# Tuning a minibinder against a Ciceribacter PepSY domain-containing protein

The binder covered one helix and its neighbouring loops on a PepSY domain-containing protein from Ciceribacter. Small alanine, threonine and glycine residues lay along this surface, flanked by charged side chains and a methionine.

Target sequence: MKKTFIASIFALSALGAVAHAEESTSCDVAKDKWMAEDALKAKLTGEGMEVRKIKVENGCYEVYGIDAKGGKVEALYNPETGEQAGTAGAD

Starting 68-residue minibinder: GPEPEPRTREEALEAIRRLIEEIARRASGRSPNIPYVLADIFRAAEKASLPRLLRIRRILQRWLEELQ

Predicted structure:
């Protein structure tokens, strides 16, 4: 009588994923100086954008929408001034 | 309920002006840039079509409701 030793390998031992945070644009604005999200939405809507979503990302407002020419927009906006921040304004 | 929806550009602009004036009063001292943002919004509204004015009006109404 021979018994074969088969070690059961538990395949789910890797529970950690190393997320590599990429350096990104930051607006560095104190929260008490932030305009309301609806203030930014009204400003951009007046300029012709169809605003789809606004979220906070890395200390800025990140805006998703469609510009007046029908192009998709994903850009960071300064929450104090409502102007595009960082590299979004490069011509 | 609420105030009836404006039916002309003139009515919508007047509604927006009144909302901006009230927001300016309630948001006084919250942020130094609020007056400039409100001026930008009104300047854009003066050039906007009626459908866009109605969208701006609804956004300003929500903002005003969030200001105590």
């Amino acid at each position: 009588m021979k018994k074969t030793f088969i070690a059961s390998i538990f395949a789910l031992s890797a529970l950690g994923a190393v997320a590599h945070a990429e350096e990104s644009t930051s607006c560095d604005v104190a929260k008490d100086k932030w305009m309301a999200e609806d203030a930014l939405k009204a400003k951009l809507t007046g300029e012709g954008m169809e605003v789809r979503k606004i979220k906070v990302e890395n200390g800025c407002y990140e805006v998703y929408g469609i510009d007046a020419k029908g192009g998709k927009v994903e850009a960071l906006y300064n929450p104090e001034t409502g102007e595009q921040a960082g590299t979004a304004g490069a011509d | 309920g609420p105030e009836p929806e404006p039916r002309t550009r003139e009515e919508a602009l007047e509604a927006i002006r009144r909302l901006i004036e009230e927001i300016a009063r309630r948001a006084s001292g919250r942020s130094p840039n609020i007056p400039y943002v409100l001026a930008d919004i009104f300047r854009a509204a003066e050039k906007a079509s009626l459908p866009r004015l109605l969208r701006i009006r609804r956004i300003l109404q929500r903002w005003l409701e969030e200001l105590q």

Every structure here was computed, and every binding outcome is a prediction from a modelled interface, not a measurement.

Initially, the binder's second helix set Val37, Ile41 and Ala44 against target Met35, Ala42, Lys43 and Gly46. Its third helix laid Arg52, Ile56, Ile59 and Trp63 along the target from Gly48 back to Ala36. Binder Asn33 hydrogen-bonded to target Glu80, and binder Arg62 formed a salt bridge with target Asp38. This design was the first baseline, meaning the best so far.

## Step 1: P32K, V37M, L60Y

These mutations were predicted to render the binder less potent than the baseline. Binder Met37 reached beyond target Met35 to Ala39 and Lys43, and binder Tyr60 hydrogen-bonded to the target backbone at Ala42 and Gly46. However, the binder sat differently, suggesting that the larger side chains did not fit the original arrangement.

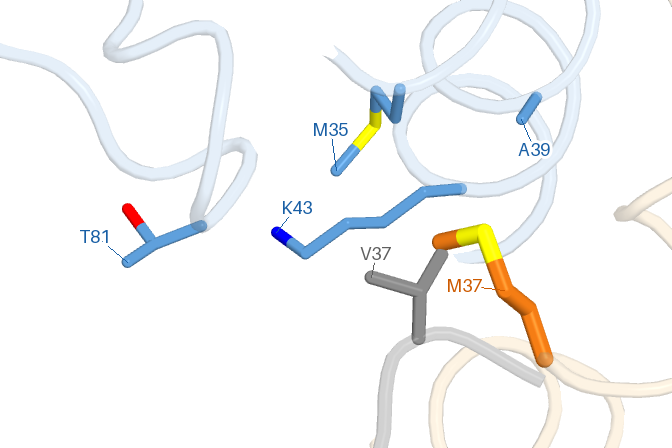
V37M beside target Met35, Ala39 and Lys43, with the old side chain gray, the new one orange and target residues blue. Throughout, dashed lines are the polar contacts of just the one model drawn; the text goes by what most predictions agree on, which may be fewer bonds.

## Step 2: N33D, I41V, R52K

The prediction here was a far worse binder. In the binder's loop, Asp33 replaced hydrogen bonds to target Glu80 with a nearby like charge. Binder Lys52 still touched target Thr45 but lost arginine's backbone hydrogen bond and its contacts with target Gly46 and Gly48. Either change could have hurt, while binder Val41 kept isoleucine's partners.

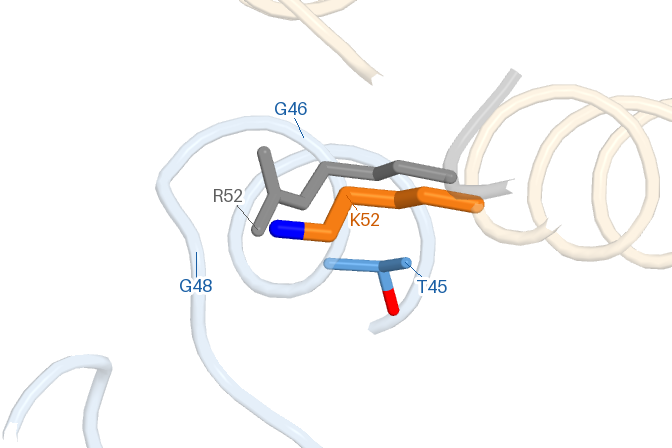
R52K beside target Thr45, Gly46 and Gly48.

## Step 3: S31Q, N33S, L60I, R62M

Per the model, binding moved sharply downward, and no reliable placement emerged. Methionine could not keep binder Arg62's salt bridge, and serine may have been too short to reach target Glu80, but both explanations are inferences.

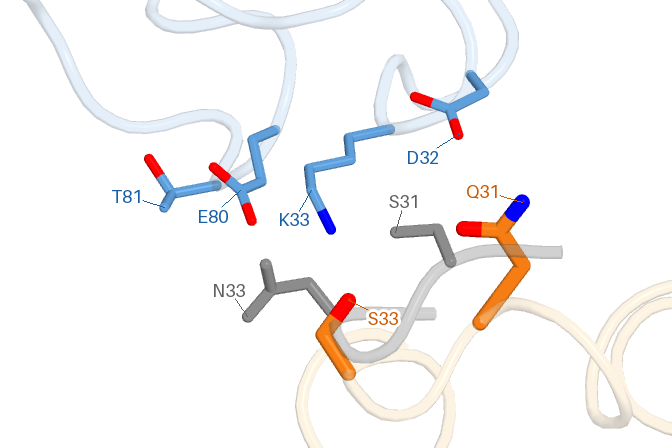
N33S and S31Q, overlaid on the baseline pose, near target Lys33 and Glu80.

## Step 4: S31Y, Y36S, V37T, R55K

This set was predicted to make the binder more potent, and all four mutations entered the baseline. Binder Ser31 had only grazed target Lys33, whereas Tyr31 rested on target Ala36. Binder Lys55 settled against target Thr45, and binder Thr37, similar in shape to valine, kept target Met35. Binder position 36 made no lasting contact either way.

Elsewhere, binder Pro32, Asp40 and Ile41 gained target Lys33, Lys43 and Ala39 respectively, while binder Ile59 lost target Thr45. Broader packing may explain the gain, though no mutation was isolated.

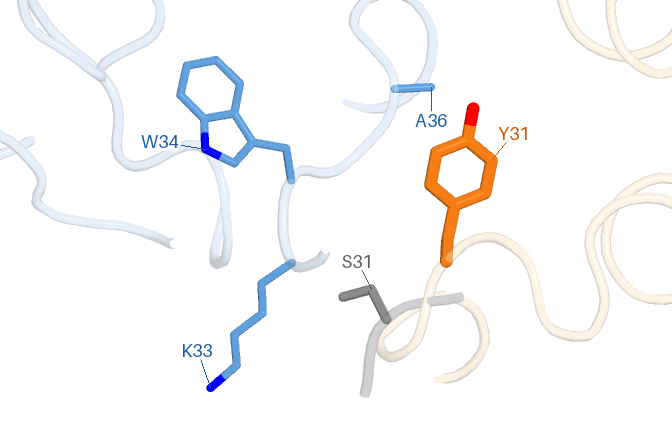
S31Y beside target Lys33, Trp34 and Ala36.

## Step 5: N33M, D40E, A44V, K55V

The computed verdict was a far worse binder than the new baseline, with no dependable pose. Binder Ala44 had lain against target Gly46. Glycine lets helices approach closely, so a branched valine may have wedged them apart.

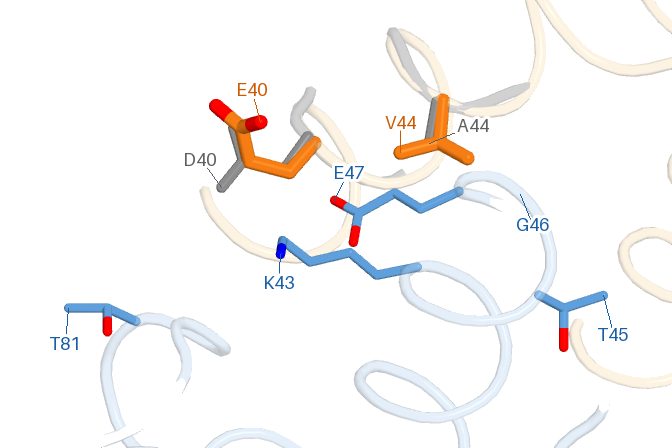
A44V and D40E, overlaid on the baseline pose, near target Lys43 and Gly46.

## Step 6: R52W, I59V, E66Q

Modelled binding fell steeply after these third-helix mutations. Locally they looked reasonable: binder Trp52 hydrogen-bonded to the backbone of target Thr45, and binder Gln66 removed a like charge near target Asp38. But binder Arg52's bonds to the target backbone, by then at Gly48 and Met49, disappeared, and binder Val59 traded target Asp38 for Thr45. The second helix also lost contacts with target Met35, Ala39 and Lys43, perhaps the greater cost.

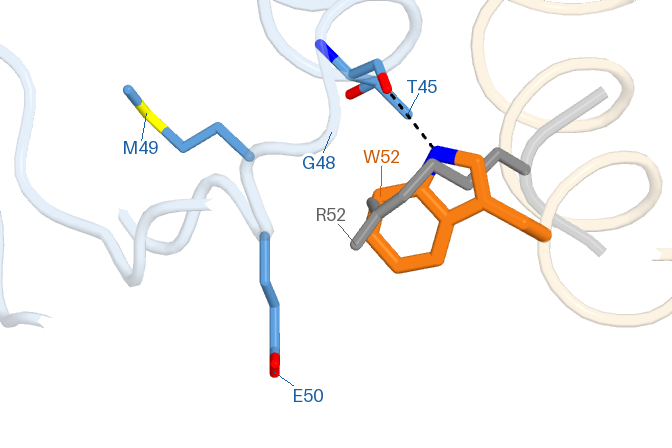
R52W beside target Thr45, Gly48, Met49 and Glu50.

## Step 7: N33I, D40L, R52N

These mutations were expected to render the binder more potent, and all three were carried forward. Their own contacts did not explain why. Binder Ile33 had no steady partner, Leu40 only brushed the target, and Asn52 exchanged arginine's backbone hydrogen bonds for packing against target Thr45.

The benefit may have come from resettling: binder Ile34, Ala44 and Ala48 gained target Lys33, Lys43 and Gly46 respectively, although binder Tyr31, Pro32 and Ile41 gave up packing.

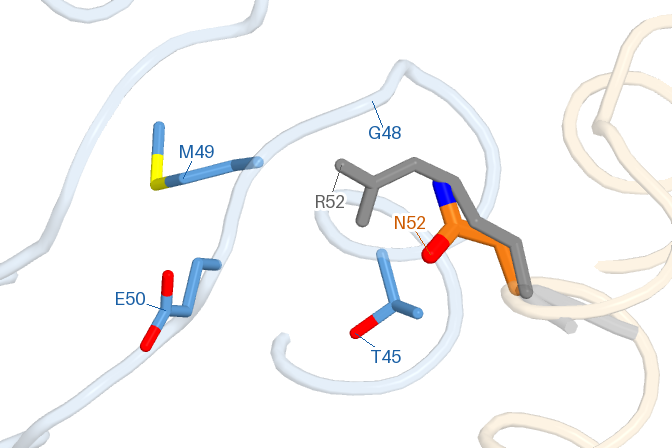
R52N beside target Thr45, Gly48 and Met49.

## Step 8: I34H, T37Y, L40Y, I41W

The model rated this a far worse binder than the updated baseline and could not place it confidently. Binder Thr37 had faced target Met35, and binder Ile41 had covered target Ala39 and Ala42. Aromatic rings may have overfilled that close fit.

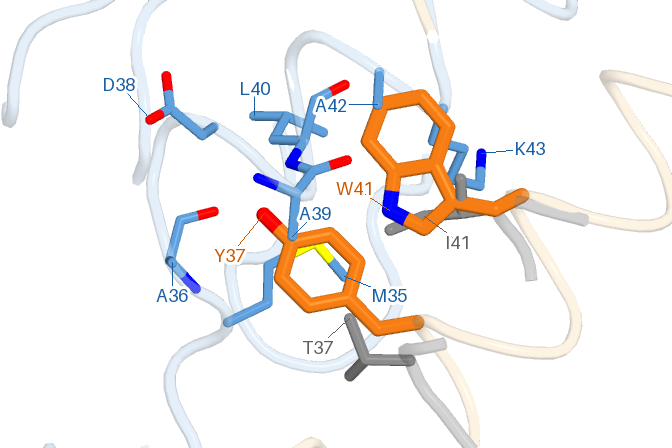
I41W and T37Y, overlaid on the baseline pose, near target Met35, Ala39 and Ala42.

## Step 9: P32I, I34M, L60A, E66D

Predicted binding dropped sharply, leaving the pose uncertain. Removing proline may have loosened the binder loop that held Ile34 against target Lys33. Binder Leu60 had scarcely met the target but might have supported the fold.

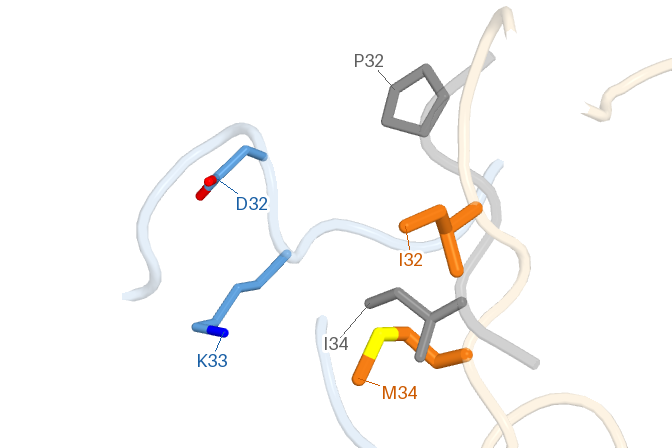
P32I and I34M, overlaid on the baseline pose, near target Asp32 and Lys33.

## Step 10: L40V, I41S, A48V, R62M

This combination was predicted to leave the binder much less potent, without a trustworthy pose. A small, polar serine probably could not replace binder Ile41's hydrophobic cover over target Ala39 and Ala42, and binder Val48 may have crowded target Gly46.

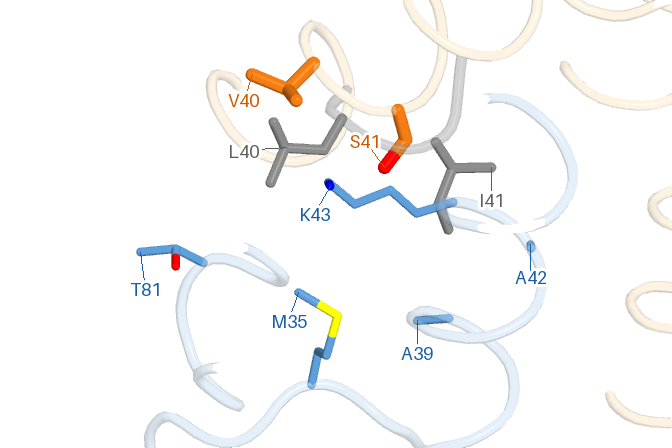
I41S and L40V, overlaid on the baseline pose, near target Ala39, Ala42 and Lys43.

## Step 11: F42M, A48R, N52T

The forecast was a far worse binder, with its placement unresolved. Arginine may have been too large for binder Ala48's spot against target Gly46. Binder Phe42 had no steady target contact, so any effect there was probably indirect.

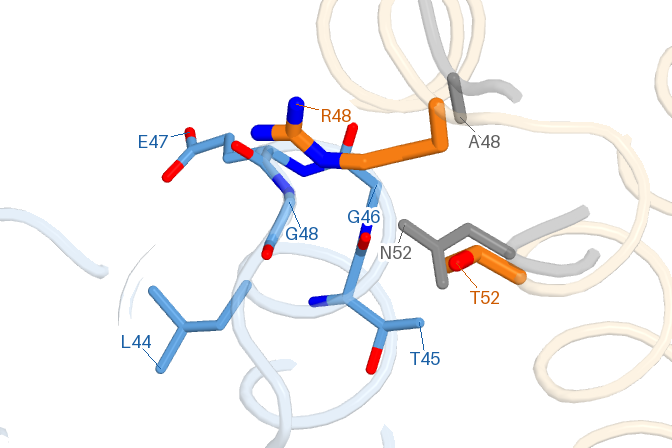
N52T and A48R, overlaid on the baseline pose, near target Thr45 and Gly46.

## Step 12: P32L, T37Y, N52Y, R62Q

Per the model, binding moved far below the baseline, and no convincing complex formed. Tyrosines replaced compact binder residues facing target Met35 and Thr45, possibly crowding both ends of the site.

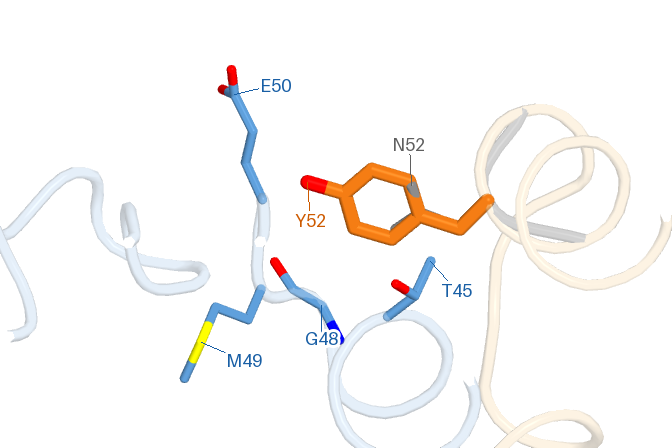
N52Y, overlaid on the baseline pose, near target Thr45 and Gly48.

## Step 13: P32A, A45F, I56F

These mutations were expected to make the binder far less potent, and its pose was unreliable. Binder Ile56 had rested on target Ala42 and Thr45, and binder Ala45 had skimmed target Gly46. This surface may offer no pocket for phenylalanine.

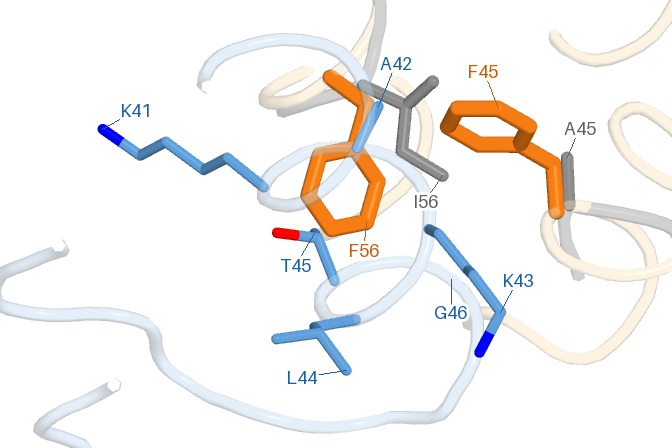
I56F and A45F, overlaid on the baseline pose, near target Ala42, Thr45 and Gly46.

## Step 14: A48L, I59V, L60Y

The prediction was a much worse binder, again without a secure placement. Shortening binder Ile59 may have weakened its packing against target Asp38, Lys41 and Ala42, while the other mutations added bulk near the target helix.

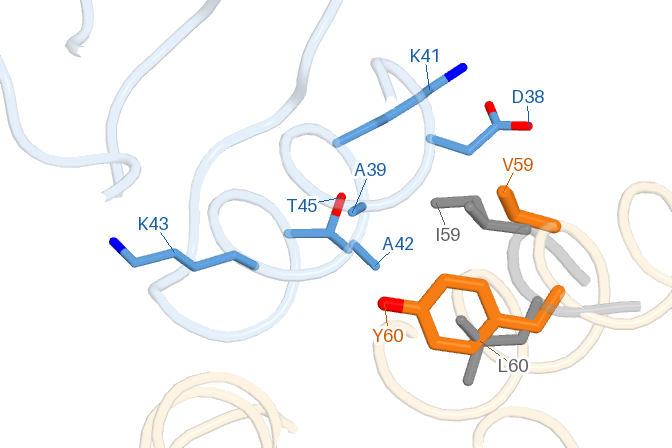
I59V and L60Y, overlaid on the baseline pose, near target Asp38, Lys41 and Ala42.

## Step 15: L40D, A48G, W63Y, E66R

Computed binding moved steeply downward. Binder Arg66 turned a like-charge pairing with target Asp38 into a salt bridge, and binder Tyr63 kept tryptophan's partners. However, binder Gly48, Ala44 and Ile56 lost target Gly46, Lys43 and Ala42 respectively. Other packing appeared, so the contacts explained the fall only partly.

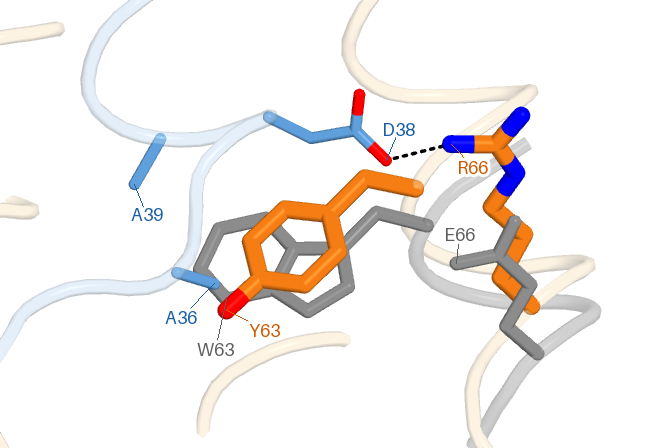
W63Y and E66R beside target Ala36, Asp38 and Ala39.

## Step 16: T37V, I41T, I59V

This trio was predicted to render the binder much less potent, with no reliable pose. Binder Val37 had packed against target Met35 in the starting design, so suspicion fell on trimming both isoleucines around target Ala42.

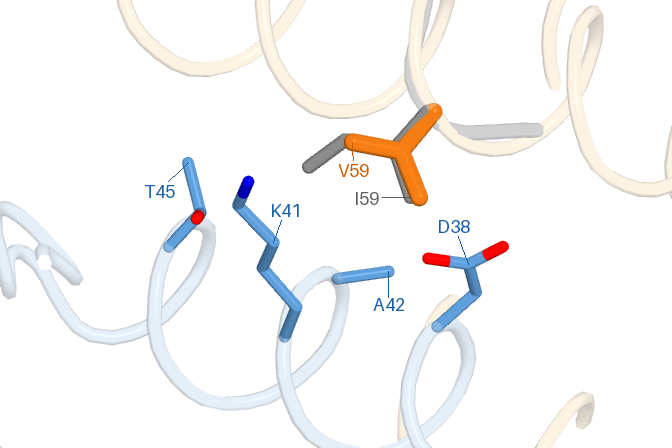
I59V, overlaid on the baseline pose, near target Asp38, Lys41 and Ala42.

## The final design

The best predicted binder came from step 7 and carried S31Y, N33I, Y36S, V37T, D40L, R52N and R55K. It ranked above the start, and its interface was modelled with confidence.

Final sequence: GPEPEPRTREEALEAIRRLIEEIARRASGRYPIIPSTLALIFRAAEKASLPNLLKIRRILQRWLEELQ

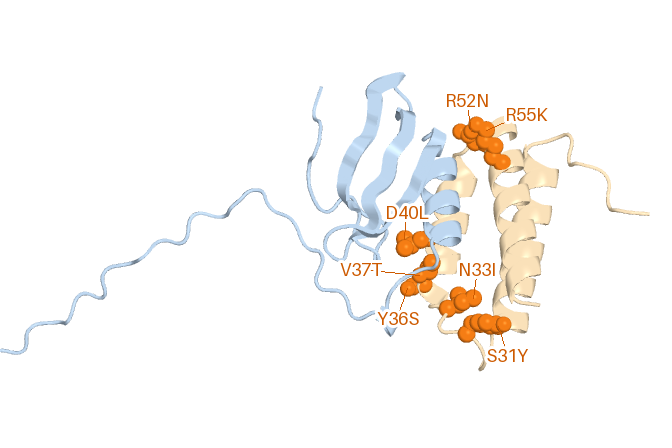
The final complex, with the target pale blue, the binder pale orange and side chains that differ from the start as orange spheres.

## What this target wants

The predictions favored medium-sized hydrophobic side chains at the centre, with binder Ile41, Ile56 and Ile59 surrounding target Ala42. Beside them, binder Trp63 covered target Ala36, Asp38 and Ala39. Small binder residues, Ala44 and Ala48, suited target Gly46. At the edges, binder Ile34 met target Lys33, compact binder Thr37 met target Met35, and polar binder Asn52 and Lys55 lay against target Thr45.

The predictions disfavored sets that shrank or enlarged the central isoleucines, replaced those alanines, put bulk at binder positions 37 or 60, or brought an acid near target Glu80. Because mutations always came in groups, these preferences remain inferences. Close fit seemed to matter more than added polar bonds: the best design tolerated like charges near target Asp38 and Lys41, while new hydrogen bonds or a salt bridge did not rescue other variants.